Changes to a minibinder against a bacterial DUF4065 domain-containing protein

The target is a DUF4065 domain-containing protein from bacteria.

Target sequence: MATVFDVAQYVRDKTGPISTIKLQKLVFYCKAWSLVWDEDPLFPEEVQAWANGPVVPALYAVHKGKFFCPEKFEQADVSRLTDAQKETIDAVLEAYSHLSPQGLVSLTHSEKPWIEARGGIPDYEICNKSISDASIAEYYSSIKV

Starting binder sequence: MKKKKNKKKTKREYKDFLKLHVLLMTILLDLLAVITDPEEKEELEKDIEKILEALKKWFRKKR

In silico complex, binder last:
């Protein structure tokens, strides 16, 4: 099974240098559309509803304190990703990768998975509540029609 | 024979819809960011919901 590090590495390889905030949002959207299109959670690591949008804390632990995404994640092995998973990631990058980090944060703040997990906590406050796969799949399925 | 097809839309079919949705949201969120009057902001939020619903209805009809 792929890990979030495999996905992050594939994203970084395709996008080139990006901020760590942008990396986290793109990784989140990869999971979201993998759930919708492939019925595949893409990675097992938890997603949490942080102030700046959805974050995978296991991935954060590796890039903590850095503004730019590392070029290489030591835990990553992109060969674990299937062709179907790569196809999904490529489509997500095509749709979302042009947005600024702030644009991606704003977008996630407008969407039910993050909003509902926050449960009314102000945007600026610390929150570590999980965003479930079910919540993600439900919302993004409603978009695709 | 005409209704034998029971298939989900493919990634390719939804990719163009997704790109349009993301583009539209980008524009609408940028517009919301420049509005300071709470009443005007609330009205625009309601209009955004209507626009997004109309886009979904249009896409469903093209099935």
């Amino acid at each position: 099974m792929a890990t979030v590090f495999d996905v992050a590495q594939y994203v970084r390889d395709k996008t080139g240098p990006i901020s760590t905030i942008k990396l986290q949002k793109l990784v989140f959207y990869c999971k979201a559309w993998s759930l919708v299109w492939d019925e595949d959670p893409l990675f097992p690591e938890e997603v949490q509803a942080w102030a700046n949008g959805p974050v995978v804390p296991a991935l954060y632990a590796v890039h903590k304190g850095k503004f730019f995404c590392p070029e290489k994640f030591e835990q990553a092995d992109v060969s674990r990703l299937t062709d179907a998973q790569k196809e999904t990631i490529d489509a997500v990058l095509e749709a979302y990768s042009h947005l600024s980090p702030q644009g991606l944060v704003s977008l996630t703040h407008s969407e039910k998975p993050w909003i509902e997990a926050r449960g009314g906590i102000p945007d600026y406050e610390i929150c570590n509540k999980s965003i479930s796969d079910a919540s993600i799949a439900e919302y993004y399925s409603s978009i695709k029609v | 024979m005409k209704k034998k097809k029971n298939k989900k839309k493919t990634k390719r079919e939804y990719k163009d819809f997704l790109k349009l949705h993301v583009l539209l949201m980008t524009i609408l969120l940028d517009l919301l960011a420049v509005i300071t009057d709470p009443e005007e902001k609330e009205e625009l939020e309601k209009d955004i919901e209507k626009i997004l619903e109309a886009l979904k209805k249009w896409f469903r009809k093209k099935r």

All structures and effects on binding here are computed estimates, and none has been tested by experiment.

1. F17L changes a residue in the binder's first helix that rests against target Ile143. The predicted call is that binding is flat, and the starting design remains the baseline. Leu17 meets target Val145 instead, and binder Tyr14 also reaches Val145 while binder Arg60 lets go of it. The nonpolar contacts seem to be redistributed without net gain.

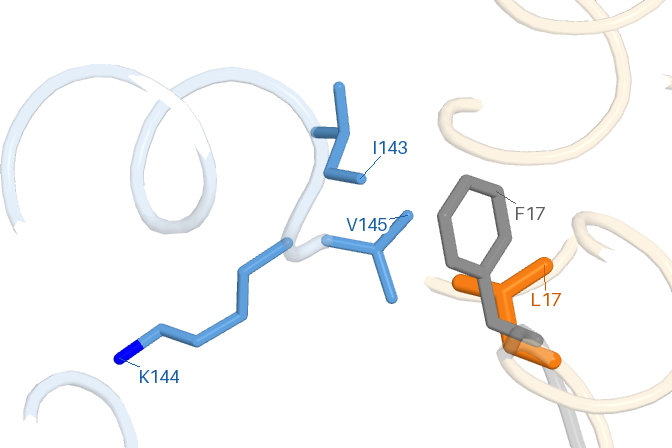
F17L beside target Ile143, Lys144 and Val145, with the old side chain in gray, the new one in orange and target residues in blue. Here and below, any dashes link polar atoms that lie close in one sampled model; the text goes by what most predictions agree on, which may be fewer bonds.

2. H21M/R60L alters both binder helices: His21 in the first touches target Ile143, and Arg60 in the second touches target Val145. Once these changes are made, the modeled interaction is severely undermined, and the baseline stays. The binder has no reliable placement, so new contacts cannot be read, and the two changes cannot be judged separately.

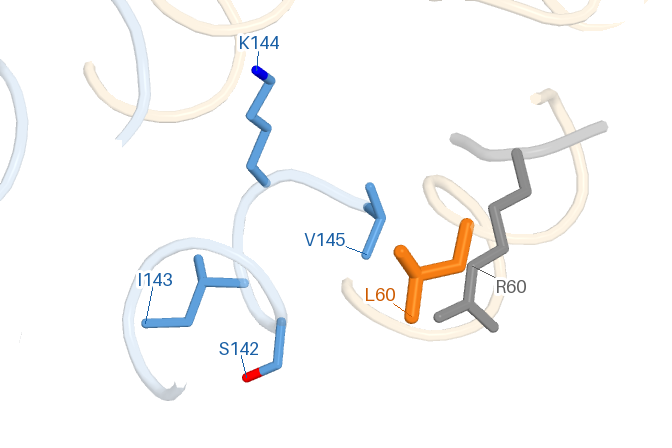
R60L near target Ser142, Ile143, Lys144 and Val145.

3. K11E/K15E reverses two charges on the first helix. Lys11 lies against target Trp37, forms salt bridges with Asp38 and Glu87, and hydrogen-bonds to Thr88 and the Ala84 backbone. Lys15 touches target Ala91 and pairs with Glu94. If the pair is introduced, the predicted verdict is heavy impairment, so it is dropped. No dependable complex emerges, plausibly because the new glutamates would face an acidic stretch of the target and be repelled.

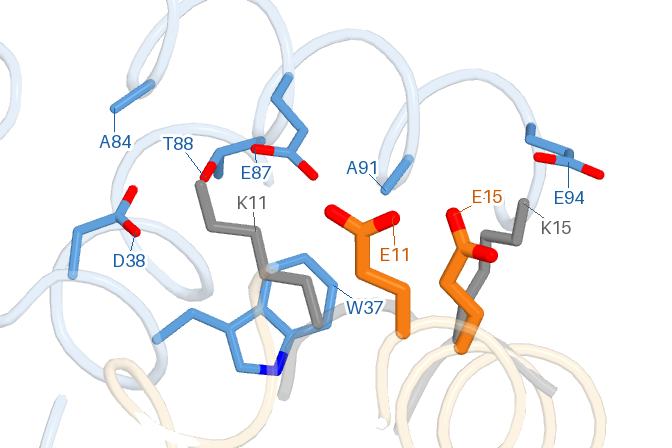
K11E/K15E laid onto the earlier design's pose, with target Trp37, Asp38, Glu87, Thr88, Ala91 and Glu94.

4. Y14T/H21G shortens Tyr14, which contacts target Trp37 and Lys144, and removes the His21 side chain from beside target Ile143. Computed binding is sharply down, and the baseline holds. The binder's position becomes uncertain. Both changes take away contact surface and glycine can loosen a helix, but their shares of the loss are unknown.

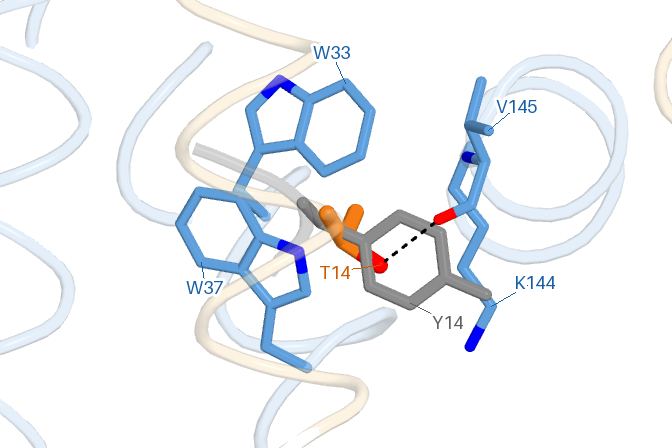
Y14T with target Trp33, Trp37, Lys144 and Val145.

5. H21N replaces only the histidine next to target Ile143. With this change, the predicted interaction is weakened, and the variant is set aside. The model cannot settle on a docked arrangement. Asparagine keeps some of histidine's polar character but lacks its ring, so polarity alone seems insufficient here.

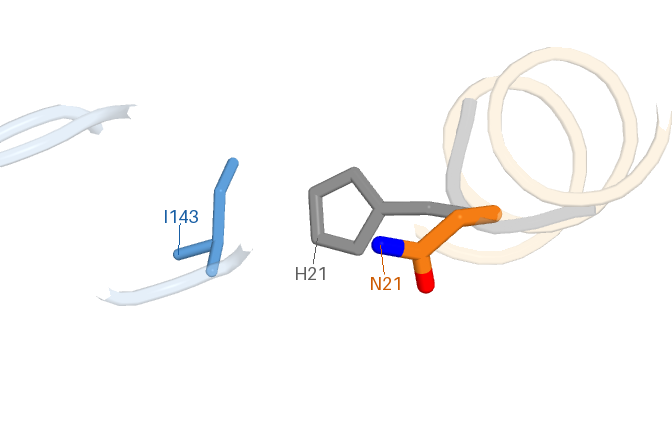
H21N next to target Ile143.

6. K15P/V22P puts prolines into the first helix, replacing Lys15, by target Ala91 and Glu94, and Val22, by target Tyr96 and Leu99. The computed verdict is severe impairment, and neither change is kept. No trustworthy binding mode is found. Proline cannot donate a backbone hydrogen bond, so the pair probably distorts the helix that presents most of the interface.

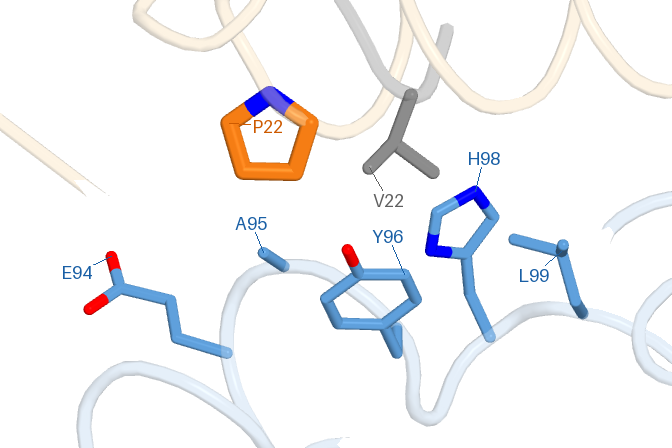
V22P laid onto the earlier design's pose, with target Glu94, Ala95, Tyr96, His98 and Leu99.

7. K15V exchanges the lysine that touches target Ala91 and pairs with Glu94 for a small, branched, nonpolar residue. The predicted call is that binding is up, and this variant becomes the baseline. Val15 still touches both residues, and binder Arg12 takes over the salt bridge to Glu94. Binder Tyr14 gains contact with target Val145, including a hydrogen bond to its backbone. Valine may suit the nonpolar surface of Ala91 while leaving Glu94 free for a neighbor.

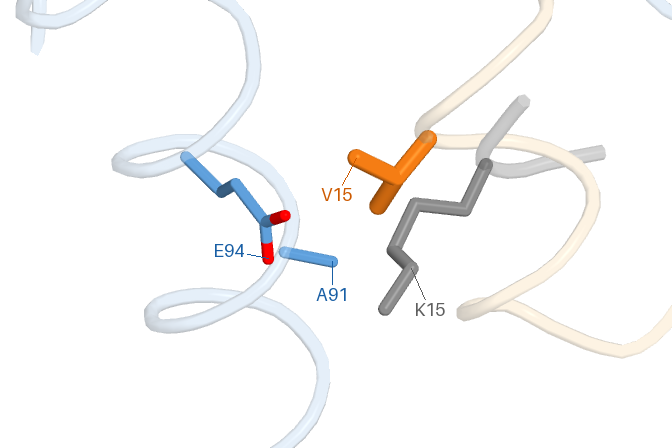
K15V against target Ala91 and Glu94.

8. F17H/R63I changes Phe17, which in this baseline touches target Val145, and the terminal Arg63, which has no lasting target contact. Once both are made, the modeled interaction is greatly strengthened, and both enter the baseline. His17 stays against Val145, and Ile63 remains unengaged. Binder Thr26 picks up target Leu99, while Lys11 loses its salt bridge to target Glu87 and Tyr14 its hydrogen bond to the Val145 backbone. These shifts do not explain so large a gain, and neither change can be credited alone.

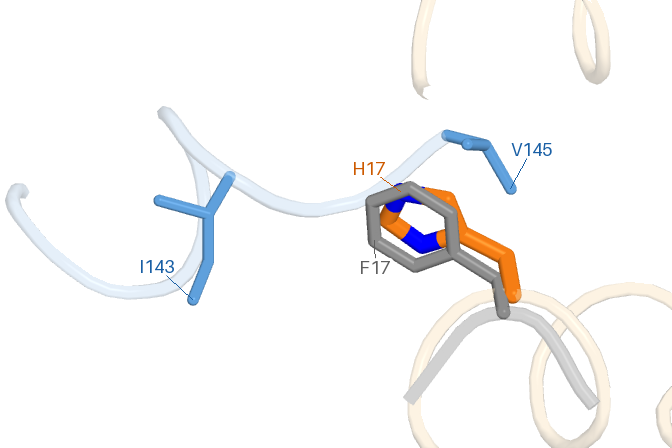
F17H with target Ile143 and Val145.

9. K56G removes a second-helix side chain that lies along target Ile143 and Val145 and hydrogen-bonds to the Ser142 backbone. If it is introduced, the predicted verdict is major impairment, so Lys56 stays. Gly56 only grazes Val145. The likely cost is the lost grip on the end of the target chain, perhaps compounded by a more flexible helix.

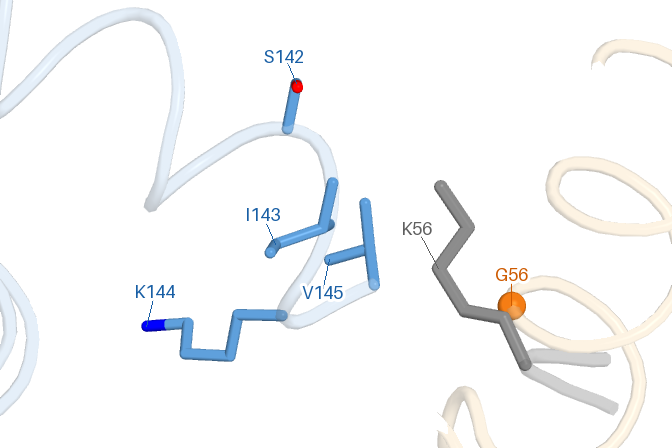
K56G beside target Ser142, Ile143, Lys144 and Val145.

10. K56R substitutes another long, positive side chain for the lysine that contacts target Ser142, Ile143 and Val145. Computed binding is flat, and the baseline is unchanged. Arg56 keeps the Ile143 and Val145 contacts without the hydrogen bond to Ser142. This suggests that reaching those nonpolar residues matters more than that particular bond.

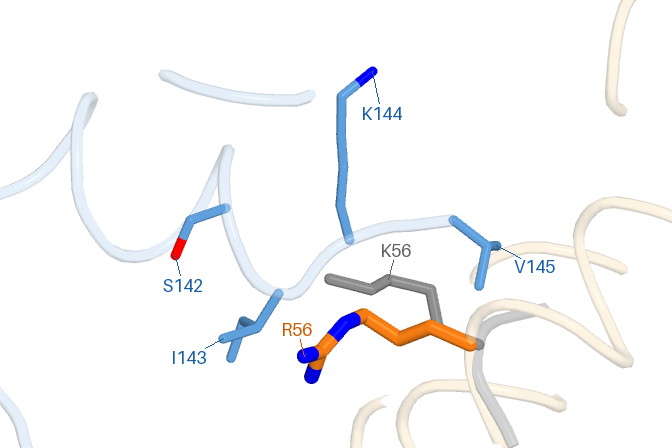
K56R with target Ser142, Ile143, Lys144 and Val145.

11. L29S/K56R combines the same replacement of Lys56 with a change to Leu29, which sits in the first helix against target Leu107 and Ser110. With both made, the predicted interaction is preserved at about the baseline level, and the pair is not adopted. Ser29 just brushes target Ser106, Arg56 again meets Ile143 and Val145, and binder Ile63 now reaches Val145. Since K56R alone is also neutral, the Leu29 contacts appear dispensable, though the added contact could offset some loss.

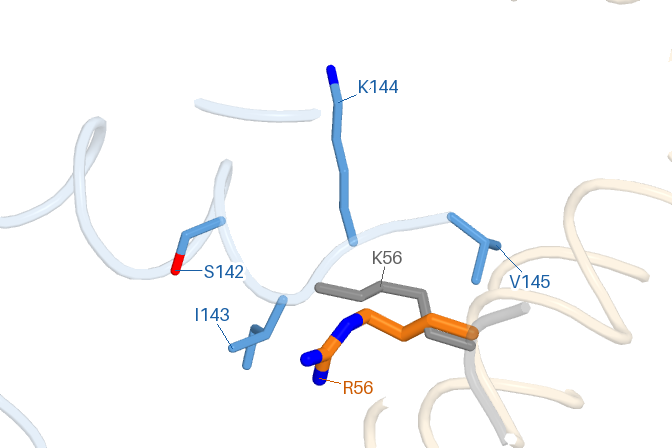
K56R, from the L29S/K56R variant, near target Ser142, Ile143, Lys144 and Val145.

12. K56A trims the lysine beside target Ser142, Ile143 and Val145 to a methyl group. The modeled verdict is impairment, and lysine is retained. Ala56 makes only marginal contact with Val145, and binder Thr26 leaves target Leu99. Alanine favors helices, so its loss points to a need for side-chain length. Glycine's larger loss may reflect an added cost in helix stability.

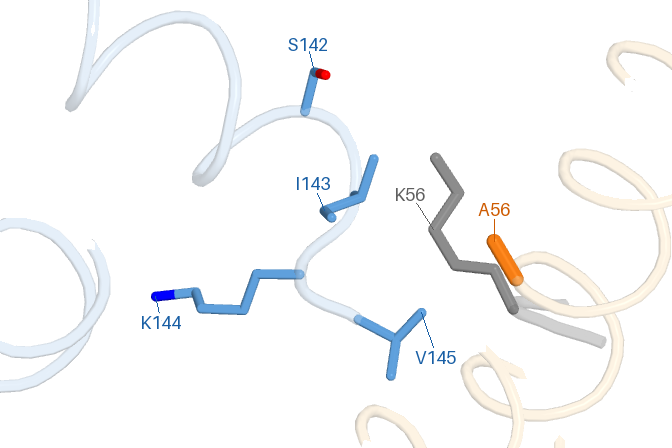
K56A facing target Ser142, Ile143, Lys144 and Val145.

13. R12S/H17Q changes Arg12, the salt-bridge partner of target Glu94, and His17, which touches target Val145. The predicted call is that binding is down, and the baseline stands. Ser12 has no stable target contact, while Gln17 still meets Val145. Binder Tyr14 loses Val145, although Lys11 regains its bonds to target Glu87 and the Ala84 backbone. The missing Glu94 bridge is a plausible cause, but the change at 17 may also contribute.

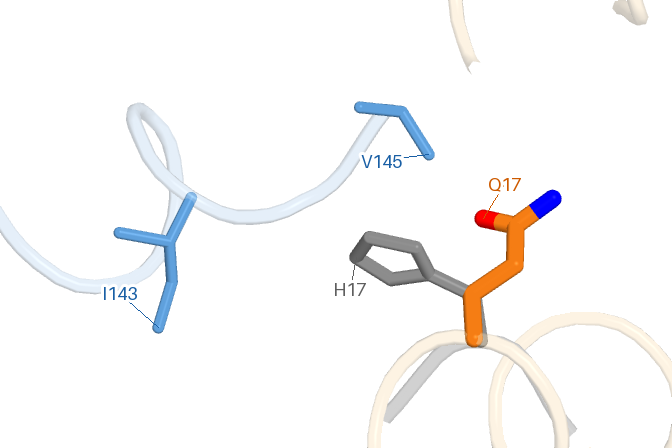
H17Q with target Ile143 and Val145.

14. T26V swaps a hydroxyl for a methyl on a first-helix residue touching target Leu99. Once it is made, the computed interaction is essentially preserved, and the baseline keeps Thr26. Val26 makes the same contact. The two side chains have nearly the same shape, and the hydroxyl seems to matter little here.

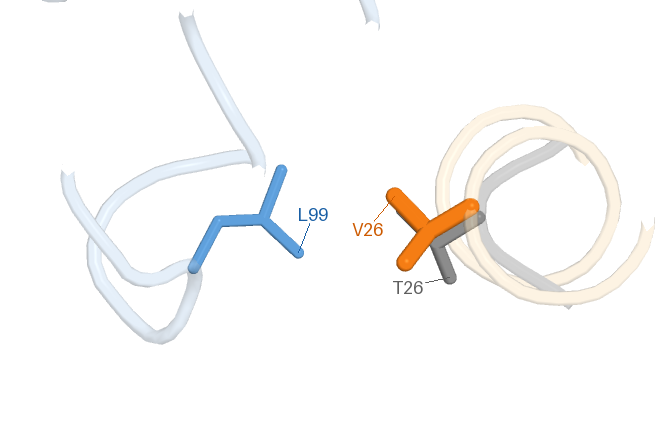
T26V next to target Leu99.

15. Y14Q replaces the aromatic residue that contacts target Trp37 and Val145 with a flexible amide. If it is introduced, the predicted verdict is improvement, and the change joins the baseline. Gln14 keeps both contacts and hydrogen-bonds to the Val145 backbone. Glutamine appears long enough to meet both residues while placing a polar group where the backbone can use it.

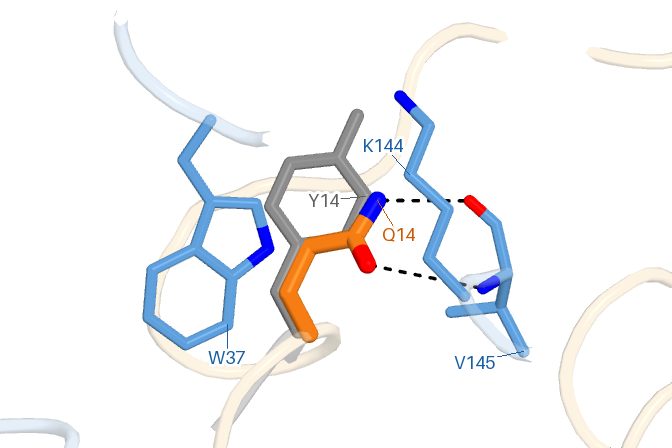
Y14Q among target Trp37, Lys144 and Val145.

16. H21F puts a larger, nonpolar ring in place of the histidine against target Ile143. Modeled binding is steeply down, and His21 stays. Phe21 still touches Ile143, but binder Gln14 loses its contact and backbone hydrogen bond with target Val145 and bonds to Trp37 instead. The extra bulk may shift how the end of the target chain sits. Every variant altering position 21 is predicted to lose ground, which suggests a need for histidine's particular size and polarity.

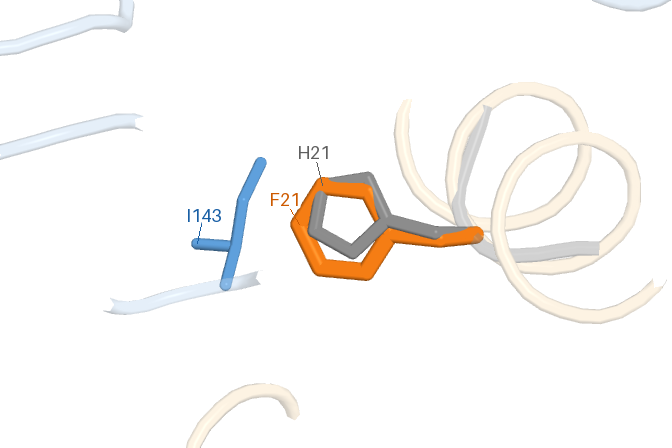
H21F against target Ile143.

17. M25Q makes a first-helix residue that touches target Leu107 more polar at similar length. With this change, the predicted interaction holds about steady, and the baseline keeps Met25. Gln25 retains Leu107 and adds a hydrogen bond to target Glu111, while binder Val22 loses target Leu99. The gain and the loss may roughly cancel.

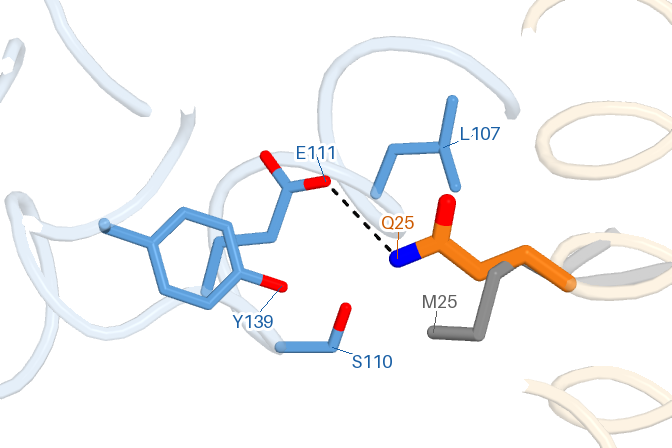
M25Q with target Leu107, Ser110, Glu111 and Tyr139.

The best design overall is variant 15, which carries Y14Q/K15V/F17H/R63I. It is predicted to bind far better than the starting design, and its interface is modeled with confidence.

Final binder sequence: MKKKKNKKKTKREQVDHLKLHVLLMTILLDLLAVITDPEEKEELEKDIEKILEALKKWFRKKI

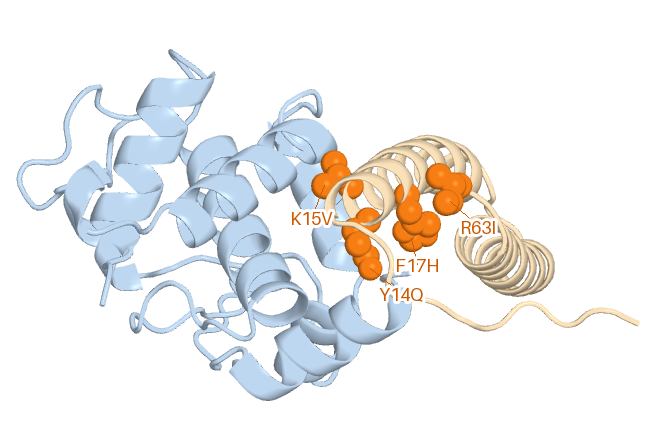
The whole final complex, with the target in pale blue, the binder in pale orange and side chains that differ from the start as orange spheres.

For this target, the predictions favor an unbroken first helix with a nonpolar center. Binder Leu18 meets target Trp33, Trp37, Ala95 and Tyr96, and Val22 meets Tyr96 and Leu99, although neither is tested by a change of its own. Along the target's acidic stretch, the favored design has valine at 15 against Ala91, with positive residues nearby: Lys11 at Trp37 and Thr88, and Arg12 and Lys19 paired with Glu94.

The models also favor holding target Ile143 and Val145 from both helices. That calls for histidine at binder position 21, glutamine at 14 to bond with the Val145 backbone, and a long side chain, lysine or arginine, at 56. Binder His17, Phe59 and Arg60 also touch Val145, with His17 supported only in combination with Ile63. Positions 25, 26 and 29 appear more tolerant.

The predictions argue against replacing His21, shortening residue 56, placing glutamates together at 11 and 15, combining R12S with H17Q, or putting prolines into the first helix.